# A nanobody on the β-sheet of PaaD

One valine, lying in a strand of the target, is approached by both CDR2 and CDR3 of the starting nanobody. The target is the phenylacetic acid degradation protein PaaD from Prevotellaceae. All structures and binding effects described here come from prediction, with no laboratory measurement behind them.

Target sequence: MMDTLTYFQSDRFINHIDARLVEAHEGYAKAVMTVAEHHLNGYGVCQGGALFTLADLAFAAAVNSHGISTLTTNASITYVKSARLGDRLTAEGHEVVNHHKMPFAEVRVCNQHQELLAVFTASGYRKEKHGERKG

Starting nanobody: QVQLQESGGGLVQAGGSLRLSCAASGRTSSITAMGWFRQAPGTEREFVAAILTLLGNTYYADSVKGRFTISIDKAKNTVYLQMNSLKPEDTAVYYCAAIDFSVRGRPWAYWGQGTQVTVSS

The two are predicted to dock like this:
């Protein structure tokens, strides 16, 4: 299986919004994005969808880090504080449940001051049975 | 760092109840989730339940849904596992664990020493 960092580097939508995956281990991932003018909504703050996409990248990388292809089945985001032009955002995903079929993870999005901007939770569906593969 | 201490284990008859406690101490401000795992002899450690410390969402293994309830007392940094309708299959050492959002690598970074639960038929 292609290395997780290499796989997500080719994601065209992620590259379009200038987000990138910087770290992935079993059940953990870190993604980053600096808020630029093209992220701003009409009110002048970072679009909620951009925060969602950044968090979704960290989620996808965390749950796919086991070498088993995993699709997102449900996601929820709670927006806590706005992100502004020039903010350096970090999304860190932690897999809470490594279920063989339906993993769950939480992602926290923080700015450069480590202030919480959003909390994202999601579940996935694994295409192959976890635990049937010999280690 | 973070220290986790379990209590409340013991011997109980099938159909009975137990409540496990896990007190967290040390640098707890970055704990994002707490949970319980269990391990019976000759088996791998398995997930039982988890709670997210900010939003309070809970998750349960299929084998315990409807019988076990996880809760947290944030003022005491203590998580609880209320175990009802216990079955002999629930017999195991129960471990408290925590996810620290500042620790890179495996999510469940901190573990307690475990407490034995034995359910007799």
């Amino acid at each position: 299986m292609m290395d997780t960092l290499t796989y997500f580097q080719s994601d065209r939508f992620i590259n379009h919004i200038d987000a990138r995956l910087v770290e992935a281990h079993e059940g953990y991932a870190k993604a980053v994005m600096t808020v630029a003018e093209h992220h701003l909504n009409g009110y002048g703050v970072c679009q909620g969808g951009a925060l969602f996409t950044l968090a979704d990248l960290a989620f996808a990388a965390a749950v796919n880090s086991h070498g088993i292809s995993t699709l997102t089945t449900n996601a929820s985001i709670t927006y806590v504080k706005s992100a502004r032009l020039g903010d350096r955002l970090t999304a860190e995903g932690h897999e809470v449940v490594n279920h063989h079929k339906m993993p769950f993870a939480e992602v926290r999005v923080c700015n450069q001051h480590q202030e919480l901007l959003a909390v994202f939770t999601a579940s996935g569906y694994r295409k192959e049975k976890h635990g049937e593969r010999k280690g | 760092q973070v220290q986790l201490q379990e209590s409340g284990g013991g011997l109980v008859q099938a159909g009975g109840s137990l409540r496990l406690s896990c007190a967290a101490s040390g640098r707890t401000s970055s704990i994002t989730a707490m949970g319980w795992f269990r391990q019976a002899p000759g088996t791998e450690r398995e997930f039982v339940a988890a709670i997210l410390t900010l939003l309070g969402n809970t998750y349960y293994a299929d084998s315990v849904k409807g019988r076990f309830t996880i809760s947290i007392d944030k003022a005491k940094n203590t998580v609880y596992l209320q175990m009802n309708s216990l079955k002999p299959e629930d017999t195991a050492v129960y471990y408290c664990a925590a996810i620290d959002f500042s620790v890179r690598g495996r999510p469940w970074a901190y573990w307690g020493q475990g407490t034995q639960v034995t359910v007799s038929s």

Residues are numbered sequentially along each chain, without an antibody numbering scheme. The valine is target V96. Binder L52, I99 and W108 pack against it, and W108 also hydrogen-bonds to its backbone. Nearby, framework residue F47 rests on target V97. Each variant is built on and compared with the template, the best design so far, which at first is the starting nanobody.

## 1. L55Y + Y59F

L55Y + Y59F is computed to be strongly unfavorable. In the template's CDR2, L55 packs on target V119, and Y59 on target V97 and F104. The variant has no reliable docking, so its contacts cannot be read. A tyrosine may be too bulky at 55, or the lost hydroxyl at 59 may matter. The template stays.

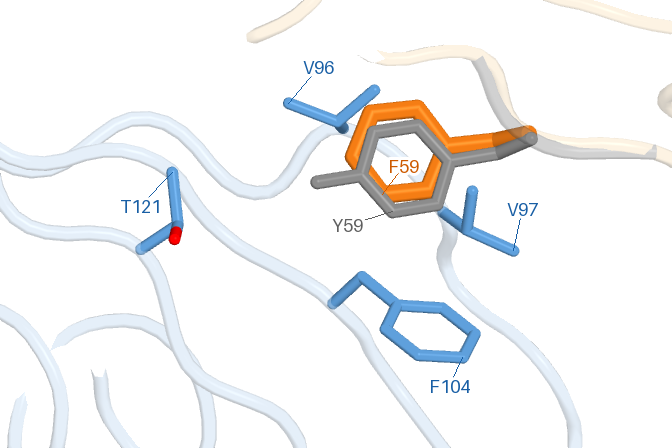
Y59F laid onto the earlier pose near target V96, V97, F104 and T121, with the old side chain gray, the new one orange and target residues blue. Dashes in these pictures mark polar contacts in a single prediction; the discussion ignores those that don't recur across predictions.

## 2. T53N + I99F + R104T

This triple swap is computed to be highly unfavorable and is dropped. Binder T53 only grazes target R108, but the CDR3 positions do more: I99 packs on target H94 and V96, while R104 forms a salt bridge with target E23 and lies against Y28. The variant cannot be placed with confidence. Threonine cannot supply the positive charge, and phenylalanine may crowd the valine, so either could contribute.

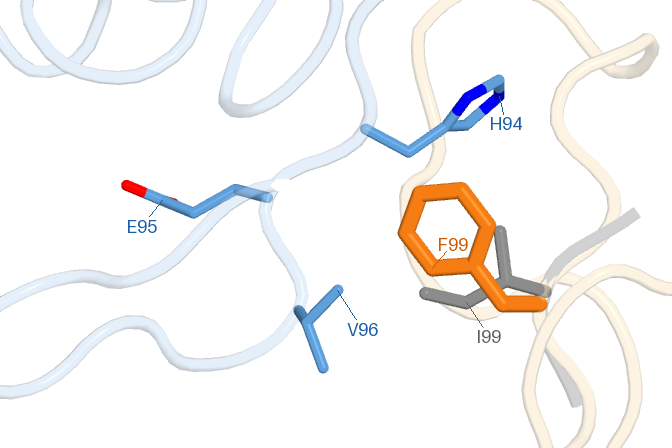
I99F laid onto the earlier pose beside target H94, E95 and V96.

## 3. T32E + L52Y

For T32E + L52Y, the computed effect is again very unfavorable. In the template, T32 of CDR1 hydrogen-bonds to target E106 and R108, and L52 of CDR2 packs on target V96 and E106. No dependable pose emerges for the variant, which is set aside. A glutamate could pair with the target's arginine, but it could also repel the adjacent glutamate, just where the tyrosine adds bulk.

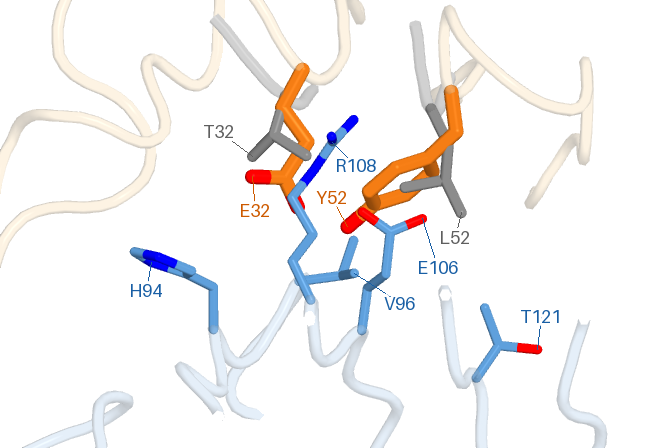
L52Y and T32E with target H94, V96, E106, R108 and T121.

## 4. L54I + G105D

The pair L54I + G105D is computed to be strongly unfavorable, leaving the template unchanged. Binder L54 merely brushes target R108, L116 and V119, and G105 brushes target H25 and Y28. Such light contacts do not explain why the docking becomes uncertain. Possibly CDR3 needs the flexibility of glycine, or the aspartate sits too near target E23 and E26.

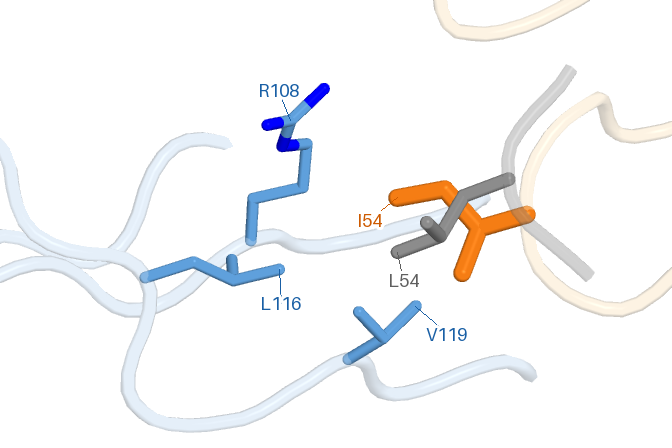
L54I beside target R108, L116 and V119.

## 5. L52P + R104L

Combining L52P with R104L is computed to be very unfavorable, and neither swap is kept. The variant has no well-defined position on the target. Proline shortens the side chain that covered target V96 and E106 and constrains the CDR2 backbone. Leucine might still pack on target Y28, but it cannot replace the salt bridge to E23.

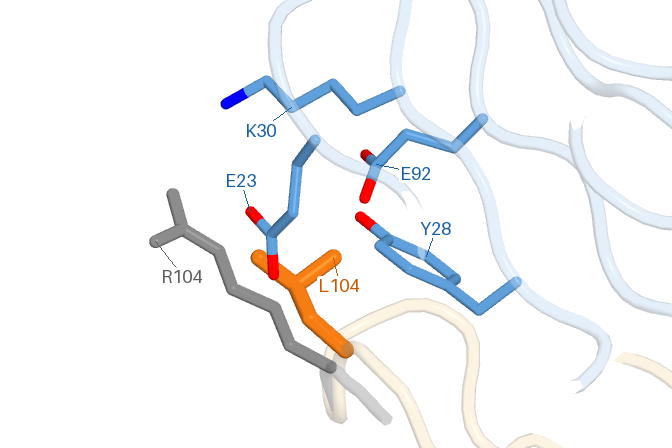
R104L laid onto the earlier pose among target E23, Y28, K30 and E92.

## 6. L54F + V103R

L54F + V103R is computed to be strongly favorable and becomes the template. Where leucine only skimmed the surface, binder F54 packs on target V119. In CDR3, the faint contact of V103 with target Y28 and H94 gives way to a backbone hydrogen bond from R103 to H94. Binder L55 also gains packing on target T121, and Y59 on target V96.

The ring probably reaches nonpolar surface that leucine left open. Because the new hydrogen bond uses the backbone, arginine may act through the shape of the loop. The gain cannot be divided between the swaps.

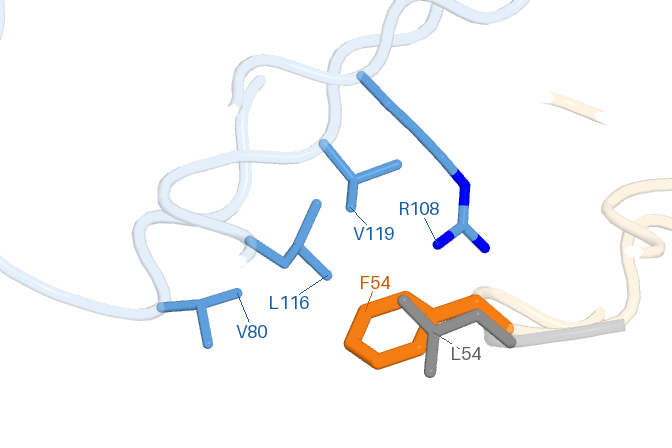
L54F with target V80, R108, L116 and V119.

## 7. N57I + F101H

The computed effect of N57I + F101H is unfavorable, so the template stands. Binder N57 touches target T121 lightly, and I57 touches T121 and F104 just as lightly. In CDR3, H101 packs on target R108 as the phenylalanine did. Elsewhere, binder L52 gains target F104, but L55 loses T121 and Y59 loses V96. The cost may come from this shift in CDR2 packing.

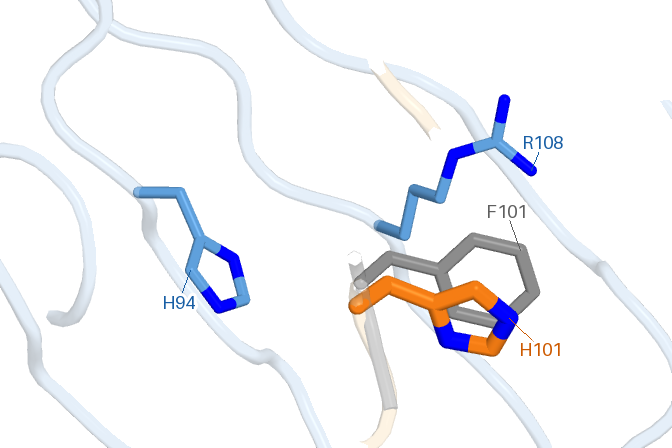
F101H beside target H94 and R108.

## 8. L55F + I99V

L55F + I99V is computed to be highly unfavorable and goes no further. Binder L55 had packed on target V119 and T121, and I99 on target H94 and V96; the variant yields no trustworthy pose. Both swaps remain hydrophobic, so shape is the likelier issue. Taken with variants 1 and 2, this suggests that a ring fits poorly at 55 and that isoleucine is the suitable size at 99, though neither position changes alone.

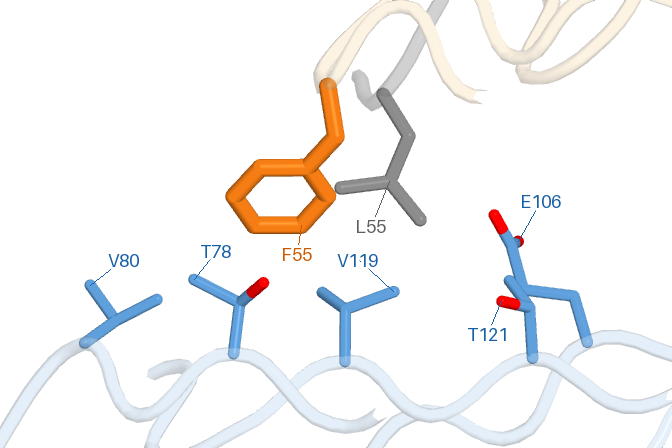
L55F among target T78, V80, E106, V119 and T121.

## 9. T32S + Y59Q + F101H

Together, T32S + Y59Q + F101H is computed to be favorable, and all three swaps enter the template. Binder S32 gives up the threonine's hydrogen bonds to target E106 and R108, keeping only slight contact. Q59 packs on target V97 and F104 but no longer on V96, and H101 stays against target R108. Binder L52 gains target F104, while L55 loses T121.

These contacts offer no clear reason for the gain. They do suggest that the hydrogen bonds at 32 and the ring at 59 are dispensable. F101H also appears in variant 7, so its presence alone does not decide the outcome.

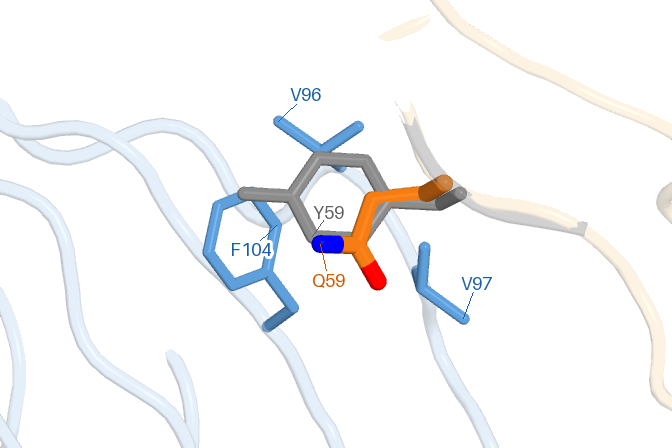
Y59Q with target V96, V97 and F104.

## 10. F54W + D100N + P107I

This set of swaps is computed to be strongly unfavorable and is discarded. In the current template, binder F54 covers target V80, L116 and V119. In CDR3, D100 just reaches target H94, and P107 packs on target G27, H94 and E95. The variant's placement is unresolved. Tryptophan may overfill the nonpolar patch, or CDR3 may lose its shape without the rigid proline.

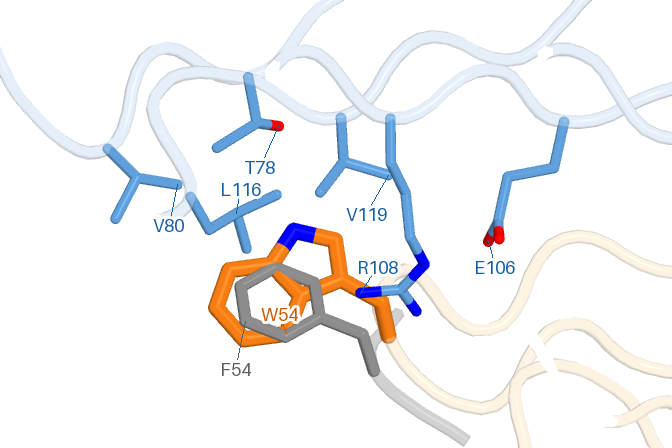
F54W among target T78, V80, E106, R108, L116 and V119.

## 11. A50G + R103M + G105L

With A50G + R103M + G105L, the computed outcome is very unfavorable, and the template is retained. Binder A50 has only a glancing contact with target V96, and G105 with target H25 and Y28. No reliable pose shows whether the backbone bond from position 103 to target H94 survives. Methionine could make it in principle, so lost charge or a distorted loop is a plausible cause.

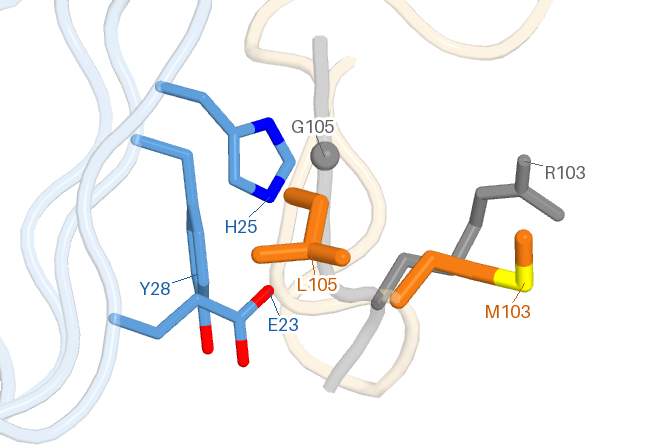
R103M and G105L laid onto the earlier pose near target E23, H25 and Y28.

## 12. S32N + R104Y

S32N + R104Y is computed to be highly unfavorable and is not carried forward. Binder S32 sits loosely by target E106 and R108, whereas R104 engages target E23 and Y28. The variant does not dock convincingly. Tyrosine offers a ring and a hydroxyl but no charge, so the missing salt bridge is again a suspect.

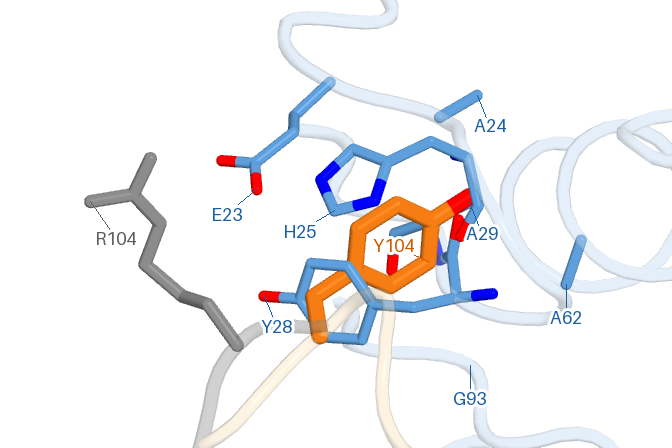
R104Y laid onto the earlier pose, with target residues including E23, H25 and Y28.

## 13. G105P + R106E

The adjacent CDR3 swaps G105P + R106E are computed to be strongly unfavorable, and the template holds. Binder P105 lightly touches target H25 and Y28, as glycine did, and now E26 too. Binder R106 had formed a salt bridge with target E26, but the glutamate replacing it finds no lasting partner. Reversing the charge beside an acidic residue probably hurts, and proline may add strain.

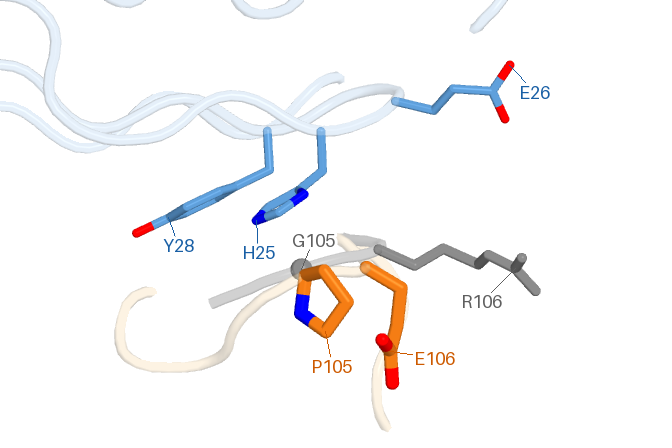
G105P and R106E beside target H25, E26 and Y28.

## 14. F54Y + N57I

F54Y + N57I is computed to be favorable and takes over as the template. Binder Y54 keeps the ring's packing on target V80, L116 and V119, with no new hydrogen bond evident. I57 grazes target F104 and T121, where asparagine grazed only T121. The contacts change too little to explain the gain. N57I was also part of unfavorable variant 7, so its value is uncertain and may depend on its neighbors.

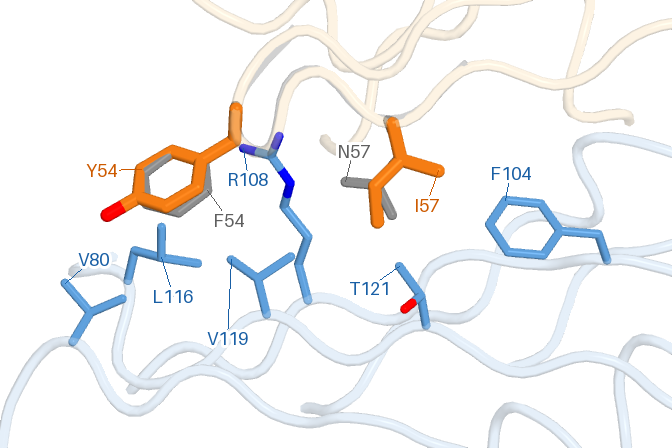
F54Y and N57I with target V80, F104, R108, L116, V119 and T121.

## 15. R104F + G105T

For R104F + G105T, the computed result is strongly unfavorable, and the template is kept. The phenylalanine at binder 104 loses both the salt bridge to target E23 and the packing on Y28. It makes a backbone hydrogen bond to target H94, while R103 loses its own. Binder T105 now packs on Y28, which glycine only brushed. The loop appears to rearrange, passing contacts between neighbors while the salt bridge goes unreplaced.

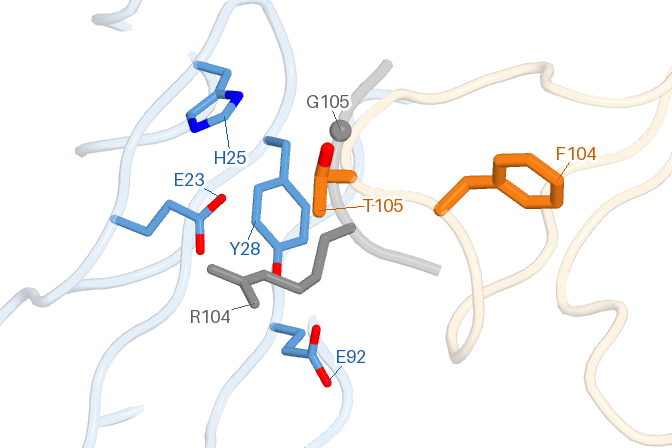
R104F and G105T with target E23, H25, Y28 and E92.

## The final design

The best design overall is variant 14, which carries T32S + L54Y + N57I + Y59Q + F101H + V103R relative to the start. Its predicted binding is far more favorable than the starting nanobody's, and its interface is modelled with confidence.

Final nanobody: QVQLQESGGGLVQAGGSLRLSCAASGRTSSISAMGWFRQAPGTEREFVAAILTYLGITQYADSVKGRFTISIDKAKNTVYLQMNSLKPEDTAVYYCAAIDHSRRGRPWAYWGQGTQVTVSS

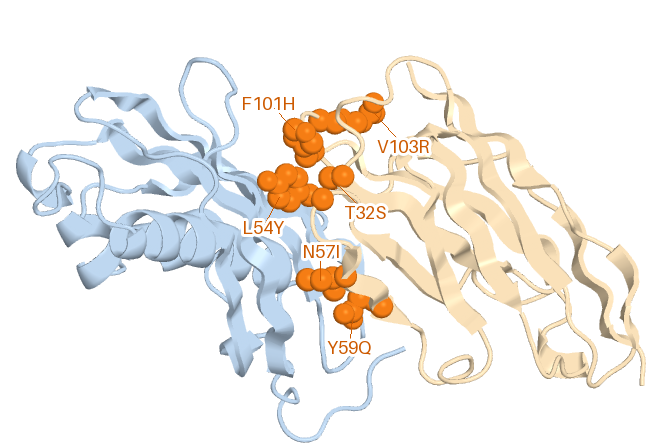
The final complex, with the target pale blue, the binder pale orange and side chains that differ from the start as orange spheres.

## What this target wants

The predictions favor a closely fitted nonpolar center. Binder L52, I99 and W108 surround target V96, with W108 also bonding to its backbone. F47 and Q59 cover target V97, and P107 lies on target G27, H94 and E95. A single aromatic ring at binder 54, phenylalanine or tyrosine, suits target V80, L116 and V119, with leucine beside it at 55. Histidine or phenylalanine at binder 101 can rest on target R108.

At the acidic edge, the predictions favor arginines at binder 104 and 106, paired with target E23 and E26. The best designs also have R103, bonded through its backbone to target H94, and glycine at 105.

Every variant that replaces one of these arginines or that glycine is computed to be strongly unfavorable. So are those that put a ring at binder 52, 55 or 99, or tryptophan at 54. Since swaps always come in groups, these are patterns to avoid rather than isolated effects.